User: My target is a SnoaL-like domain-containing protein: MSNEEVIRDFIAAWSRLNVDELVSFFAEDGIYHNMPTGPVQGHAALRKFIGGFINGWSETTWDVLTLMSAGDKVVAERLDRTVAHGKQIDLPCCGVFELKDGKIAVWRDYFDLATYMKPLGG
My starting nanobody is: EVQLVESGGGVVQPGGSLRLSCAASGFTLDDYNMYWYRQAAGIERELIATIFNFGNTAYVDSVKGRFTISRDNSENTMYLQMNSLRAEDTGLYYCARLDKNADGGGYWGQGTLVTVSS

The two are predicted to dock like this:
């Protein structure tokens, strides 16, 4: 399975809102780094972190706008359309993924945190 | 049963400080993103600060640099340290765990009143 196929499967997996499935895409020491909030590393921390924010989501669909790869890196530009706490949040994101042995070693995700927070503040 | 109880509100002069507490029961606080909201009379609640489950924090511009959100996981309690208080900070302060429920769901405390007046 190509690195591009792994990342397309990962992005699609978010709509299933299953924390254990999402964590399984990461290497055991994998890093999930939301640039506005900081990095988390390792499956235990990832499970806690991912679980904490998807607990408020009733649905999410991540539309891939652009996907490109070179070597061990994949870049995916997305529009993440999420219903969080009863509010629609449409969040443009760009993620840089570094893969090792078909697993995510590092994911840096770039987005505007204020765009996510505004619908929650009313 | 999930409960949130705010305390620490009161009357303070401009420039003063208050520390609000949000005691949580029925869940482990650091498993969730937690929020502070405030509501002035005649205005919708506004989000002012967030502590993410891993400990990162975010603030709206109007309180950035003056307010600090924190938590003590051993006491299952979240805090809001409010410094350099201004008259416009007057309002009812709520902590919240926002839920996925569509109808404005989530768990809220009853609020603690902060009055900033000379």
């Amino acid at each position: 399975m190509s690195n591009e196929e792994v990342i397309r499967d990962f992005i699609a997996a978010w709509s299933r809102l299953n924390v254990d499935e999402l964590v399984s895409f990461f290497a055991e020491d994998g890093i999930y780094h939301n640039m506005p909030t900081g990095p988390v590393q390792g499956h235990a921390a990832l499970r806690k972190f991912i679980g904490g924010f998807i607990n408020g989501w009733s649905e999410t669909t991540w539309d891939v706008l652009t996907l490109m790869s070179a070597g061990d890196k994949v870049v995916a530009e997305r529009l993440d359309r999420t219903v969080a706490h009863g509010k629609q949040i449409d969040l443009p994101c760009c993620g840089v993924f570094e893969l090792k042995d078909g697993k995510i070693a590092v994911w840096r995700d770039y987005f505007d945190l204020a765009t996510y927070m505004k619908p929650l503040g009313g | 049963e999930v409960q949130l109880v705010e305390s620490g509100g009161g009357v303070v002069q401009p420039g003063g400080s208050l520390r609000l507490s949000c005691a949580a029961s029925g869940f482990t606080l650091d498993d969730y993103n937690m929020y502070w909201y405030r509501q002035a009379a005649g205005i919708e609640r506004e989000l002012i600060a967030t502590i993410f489950n891993f400990g990162n924090t975010a603030y709206v511009d109007s309180v950035k640099g003056r307010f600090t959100i924190s938590r003590d996981n051993s006491e299952n309690t979240m805090y809001l340290q409010m410094n350099s208080l201004r008259a416009e900070d007057t309002g009812l302060y709520y902590c919240a765990r926002l839920d996925k429920n569509a109808d404005g769901g989530g768990y809220w405390g009853q609020g603690t009143l902060v009055t900033v007046s000379s």
How does it sit on the target?

Advisor: With each chain numbered sequentially, CDR1 lies along a target helix, where binder D30 forms a salt bridge with target K48. CDR2 meets target T37, K48 and F49, CDR3 reaches target G56 through S58 and H85, and the framework touches the target's C-terminal end. Every structure and binding verdict here comes from prediction, not measurement.

User: Binder D31 in CDR1 grazes target K48, G52 and N55. Explain briefly how D31->L changes binding.

Advisor: It erodes predicted binding. The variant cannot be placed reliably on the target, so contacts offer no explanation.

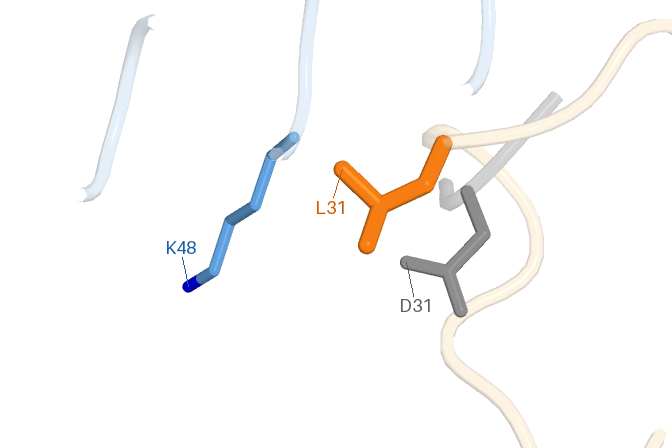
D31->L beside target K48, with the old side chain gray, the new one orange and target residues blue. Throughout, dashed lines are the polar contacts of just the one model drawn; the text goes by what most predictions agree on, which may be fewer bonds.

User: Binder N33 skims target G52 and F53. Would N33->F together with D31->W bind better or worse than the parent sequence?

Advisor: Better, by prediction, and both substitutions carry forward. Binder W31 rests against target K48, and F33 against target G52 and F53. Glycine leaves room on a helix for a ring to lie close, which may help, but neither substitution can be credited alone.

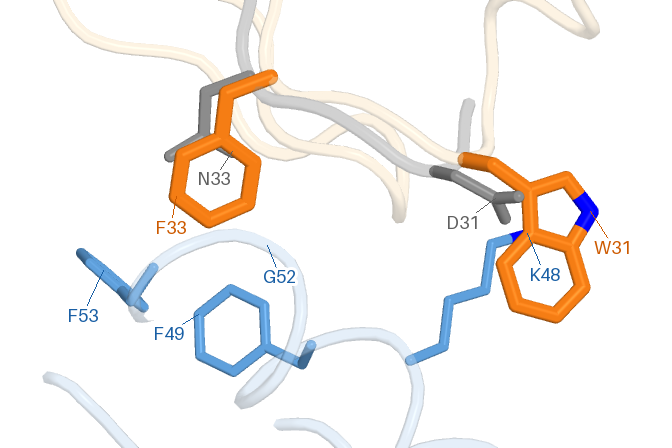
N33->F and D31->W with target K48, F49, G52 and F53.

User: Binder F33 now covers target G52 and F53. Does F33->T improve or worsen binding?

Advisor: It is predicted to worsen it greatly. No dependable pose emerges; a short, branched side chain probably cannot cover the ring's patch.

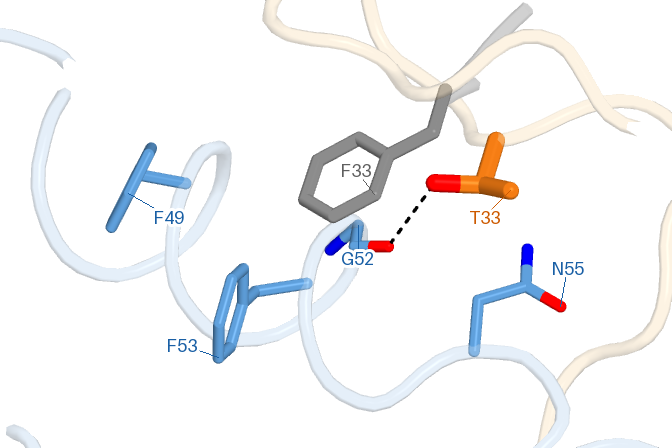
F33->T with target F49, G52, F53 and N55.

User: Binder A102 in CDR3 sits against target G86. Tell me what A102->G does to affinity.

Advisor: It lowers the expected affinity. Glycine only brushes target H85 and G86, and binder F54 loses contact with target A45 and K48. Removing the methyl may cost packing and loosen the loop.

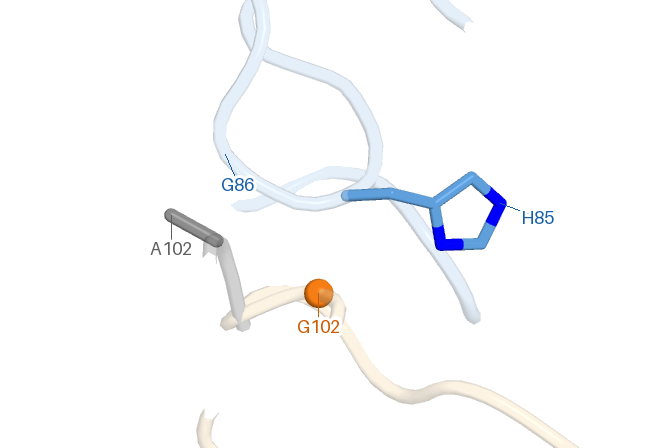
A102->G with target H85 and G86.

User: Binder N56 touches target T37 and hydrogen-bonds to its backbone. Binder K100 lies across target G56, W57 and S58, with a backbone bond to G86. Does combining N56->G and K100->F improve binding?

Advisor: No, modelled binding declines sharply. The variant has no trustworthy placement, and the effects of the two substitutions cannot be separated.

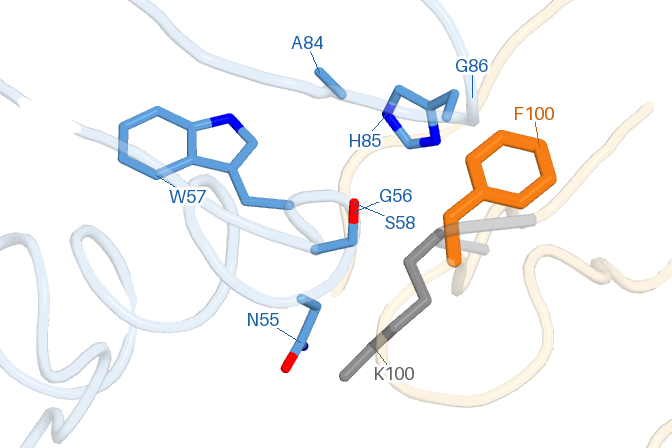
K100->F with nearby target residues, including G56, W57, S58 and G86.

User: Binder F54 in CDR2 contacts target V40, A45, K48 and F49. After F54->N, does binding go down?

Advisor: No, predicted binding goes up substantially, making this the parent sequence. Binder N54 keeps only target V40 and F49 from that set. The ring may have crowded this spot, which would explain why a smaller, polar residue does better while touching less.

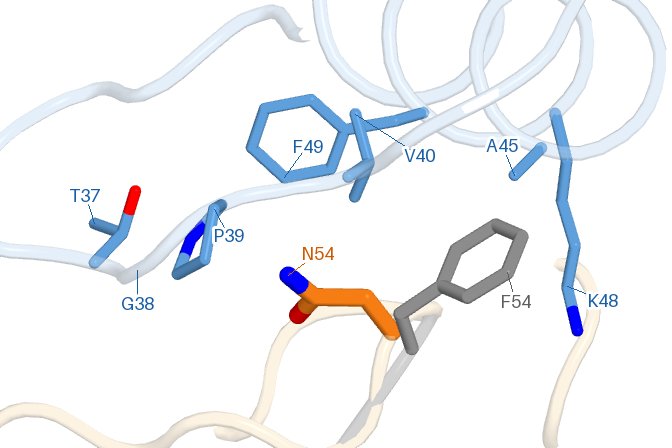
F54->N with target T37 through V40, A45, K48 and F49.

User: Binder F33 now nestles against target F49, G52 and F53. How does F33->M change binding?

Advisor: It severely erodes computed binding. Methionine retains only target F53, and binder D30 loses its backbone hydrogen bond to target K48. New contacts from binder Y32 and L47 do not compensate. The patch seems to need a flat ring as well as hydrophobicity.

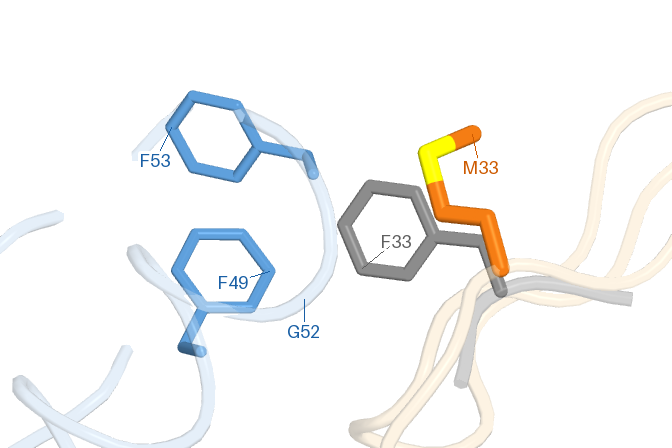
F33->M with target F49, G52 and F53.

User: Binder N53 leans on target K48, with hydrogen bonds involving both residues' backbones. Would N53->W bind better or worse?

Advisor: Far worse than the parent sequence, according to the prediction. No convincing pose is found, perhaps because tryptophan is too bulky for this close approach to the helix.

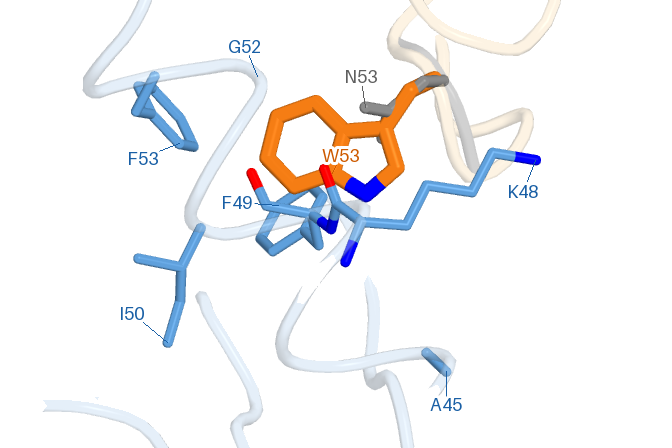
N53->W laid onto the earlier design's pose, near target A45, K48, F49 and G52.

User: Binder N101 lightly touches target H85 and G86. Does N101->H improve or worsen binding?

Advisor: Neither; the prediction looks neutral, and the parent sequence keeps N101. Histidine makes the same faint contacts, suggesting a peripheral position.

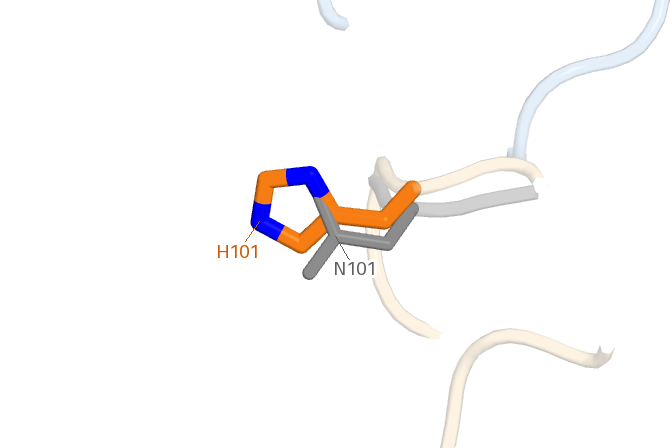
N101->H, with no target residue close enough to draw.

User: Binder F52 rests on target T37, and binder F33 on target F49, G52 and F53. What do F33->R and F52->E together do to affinity?

Advisor: They lower predicted affinity steeply, leaving no reliable pose. Burying charges where rings sat is probably costly, though either substitution could be responsible.

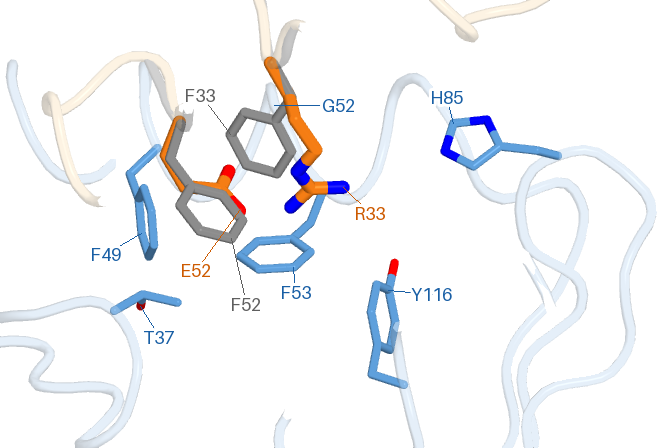
F33->R and F52->E laid onto the earlier design's pose, near target T37, F49, G52 and F53.

User: Binder Y32 only just reaches target N55 in this parent sequence. Does the Y32->L variant have improved binding?

Advisor: No, expected binding declines. Leucine grazes target N55 much as tyrosine does, so the contacts do not explain the loss.

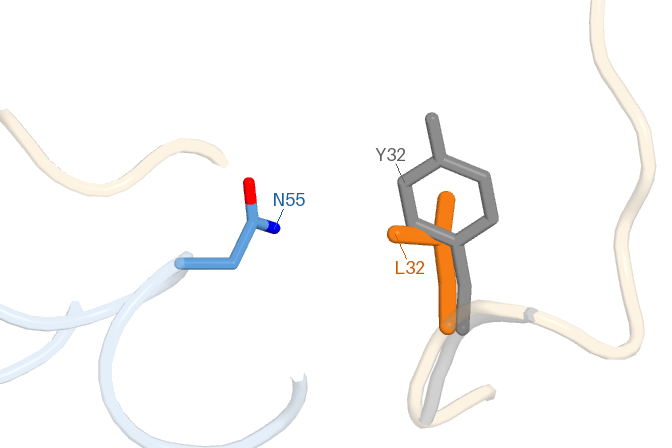
Y32->L with target N55.

User: Binder N56 still sits against target T37 and bonds to its backbone. After N56->S, does binding go down?

Advisor: No, it is predicted to go up, and S56 joins the parent sequence. Serine preserves both interactions, while binder F52 regains contact with target L113. The shorter side chain may let CDR2 settle more snugly.

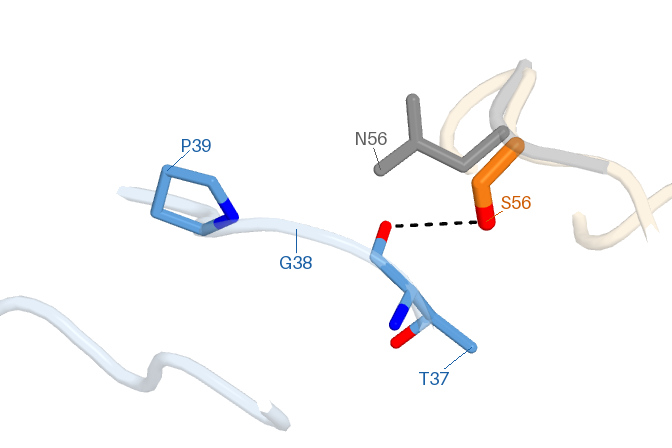
N56->S with target T37, G38 and P39.

User: Binder N53 remains hydrogen-bonded to target K48. How does N53->Y change binding?

Advisor: It erodes modelled binding heavily. Tyrosine touches target A45, K48 and F49 but lacks those hydrogen bonds. Binder D30 also loses its bonds to target K48, and binder Y35 its bond to target H85. As with tryptophan, bulk probably disrupts a close polar fit.

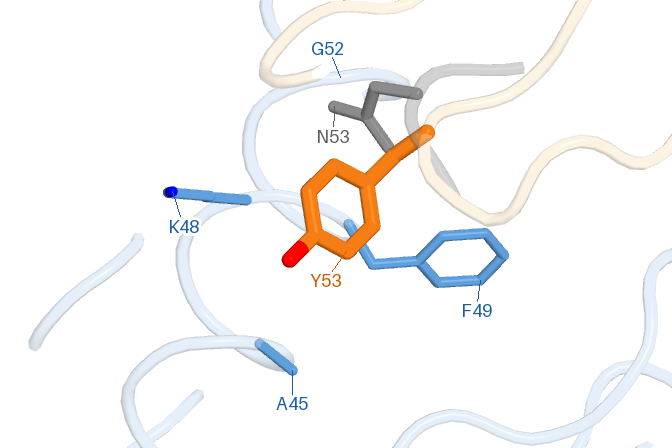
N53->Y with target A45, K48, F49 and G52.

User: Binder K100 spans target G56, W57 and S58 and pairs backbones with G86. Would K100->E bind better or worse?

Advisor: Worse, in the prediction. Glutamate keeps the packing but drops the bond to target G86, and binder Y35 and N53 lose hydrogen bonds too. The shorter, oppositely charged side chain may shift how CDR3 sits.

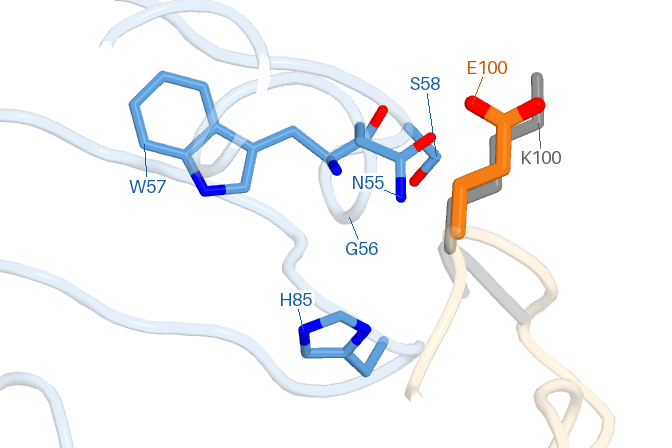
K100->E with target N55 through S58 and H85.

User: Given binder N101's slight contact with target H85 and G86, does N101->S improve or worsen binding?

Advisor: Neither; computed binding stays about level, so the parent sequence stands. Serine, like histidine, hardly reaches those residues, which fits a position that contributes little.

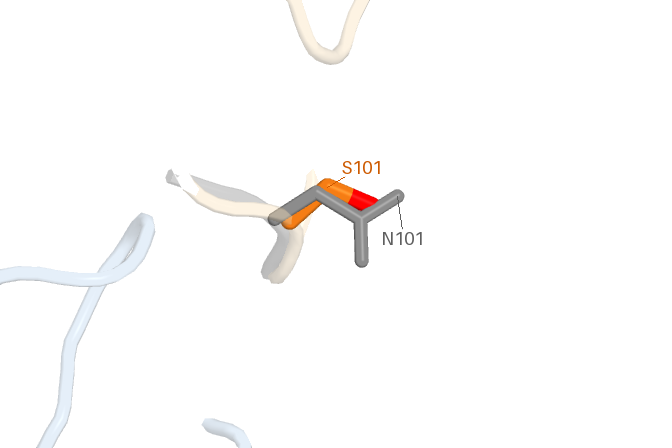
N101->S, with no target residue near enough to show.

User: Binder L98 presses against target H85. Tell me what L98->Y does to affinity.

Advisor: It lowers predicted affinity. Tyrosine still meets target H85, and the backbones of binder Y98 and K100 gain bonds to target N55. However, binder D99 loses its bond to target H85, and binder F52 and N53 lose contacts with the helix. The larger ring may displace the loop at its neighbours' expense.

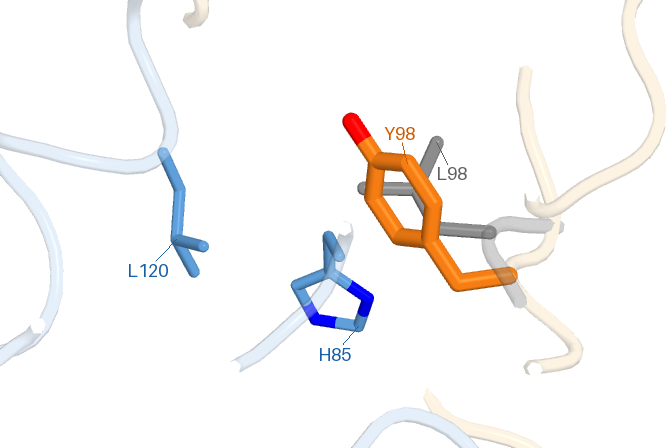
L98->Y with target H85 and L120.

User: Binder F52 contacts target T37, F53 and L113, while binder K100 holds target G56 through S58 and G86. Does F52->W with K100->F improve binding?

Advisor: No, predicted binding declines greatly. Binder W52 misses target F53, and binder F100 keeps its packing but bonds to target N55 instead of G86. Binder N54 loses a hydrogen bond to target T37, and binder D103 its salt bridge with target K87. Added bulk may unsettle both loops, though neither substitution is isolated.

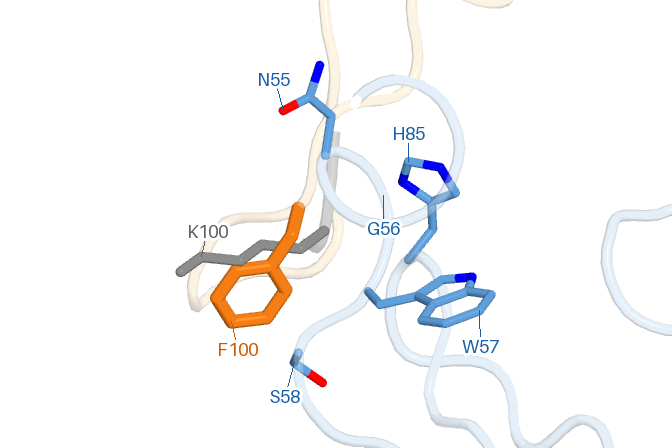
K100->F with target N55 through S58 and H85.

User: Which design comes out best, and what does this target want?

Advisor: The best carries D31->W, N33->F, F54->N and N56->S, and is predicted to bind far better than the start, with a confidently modelled interface: EVQLVESGGGVVQPGGSLRLSCAASGFTLDWYFMYWYRQAAGIERELIATIFNNGSTAYVDSVKGRFTISRDNSENTMYLQMNSLRAEDTGLYYCARLDKNADGGGYWGQGTLVTVSS

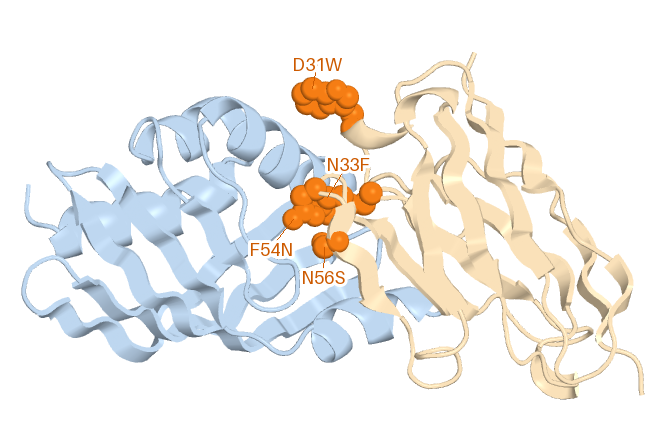
The whole final complex, with the target pale blue, the binder pale orange and side chains that differ from the start as orange spheres.

The predictions favor phenylalanine at binder position 33, covering target F49, G52 and F53, with binder D30, W31 and N53 gathered around target K48. In CDR2 they favor compact polar side chains, N53, N54 and S56, that hydrogen-bond to the target backbone, beside binder F52 packed against target T37, F53 and L113.

In CDR3, the preferred arrangement puts L98 on target H85, K100 across target G56 through S58, and alanine rather than glycine at 102. Binder position 101 tolerates both histidine and serine.

The predictions argue against giving up the binder's rings at 32 or 33, placing large aromatics at 53, 54 or 98, or using leucine at 31 or glutamate at 100. Extra contacts tend not to pay when they come at the cost of the hydrogen bonds around target K48 and H85.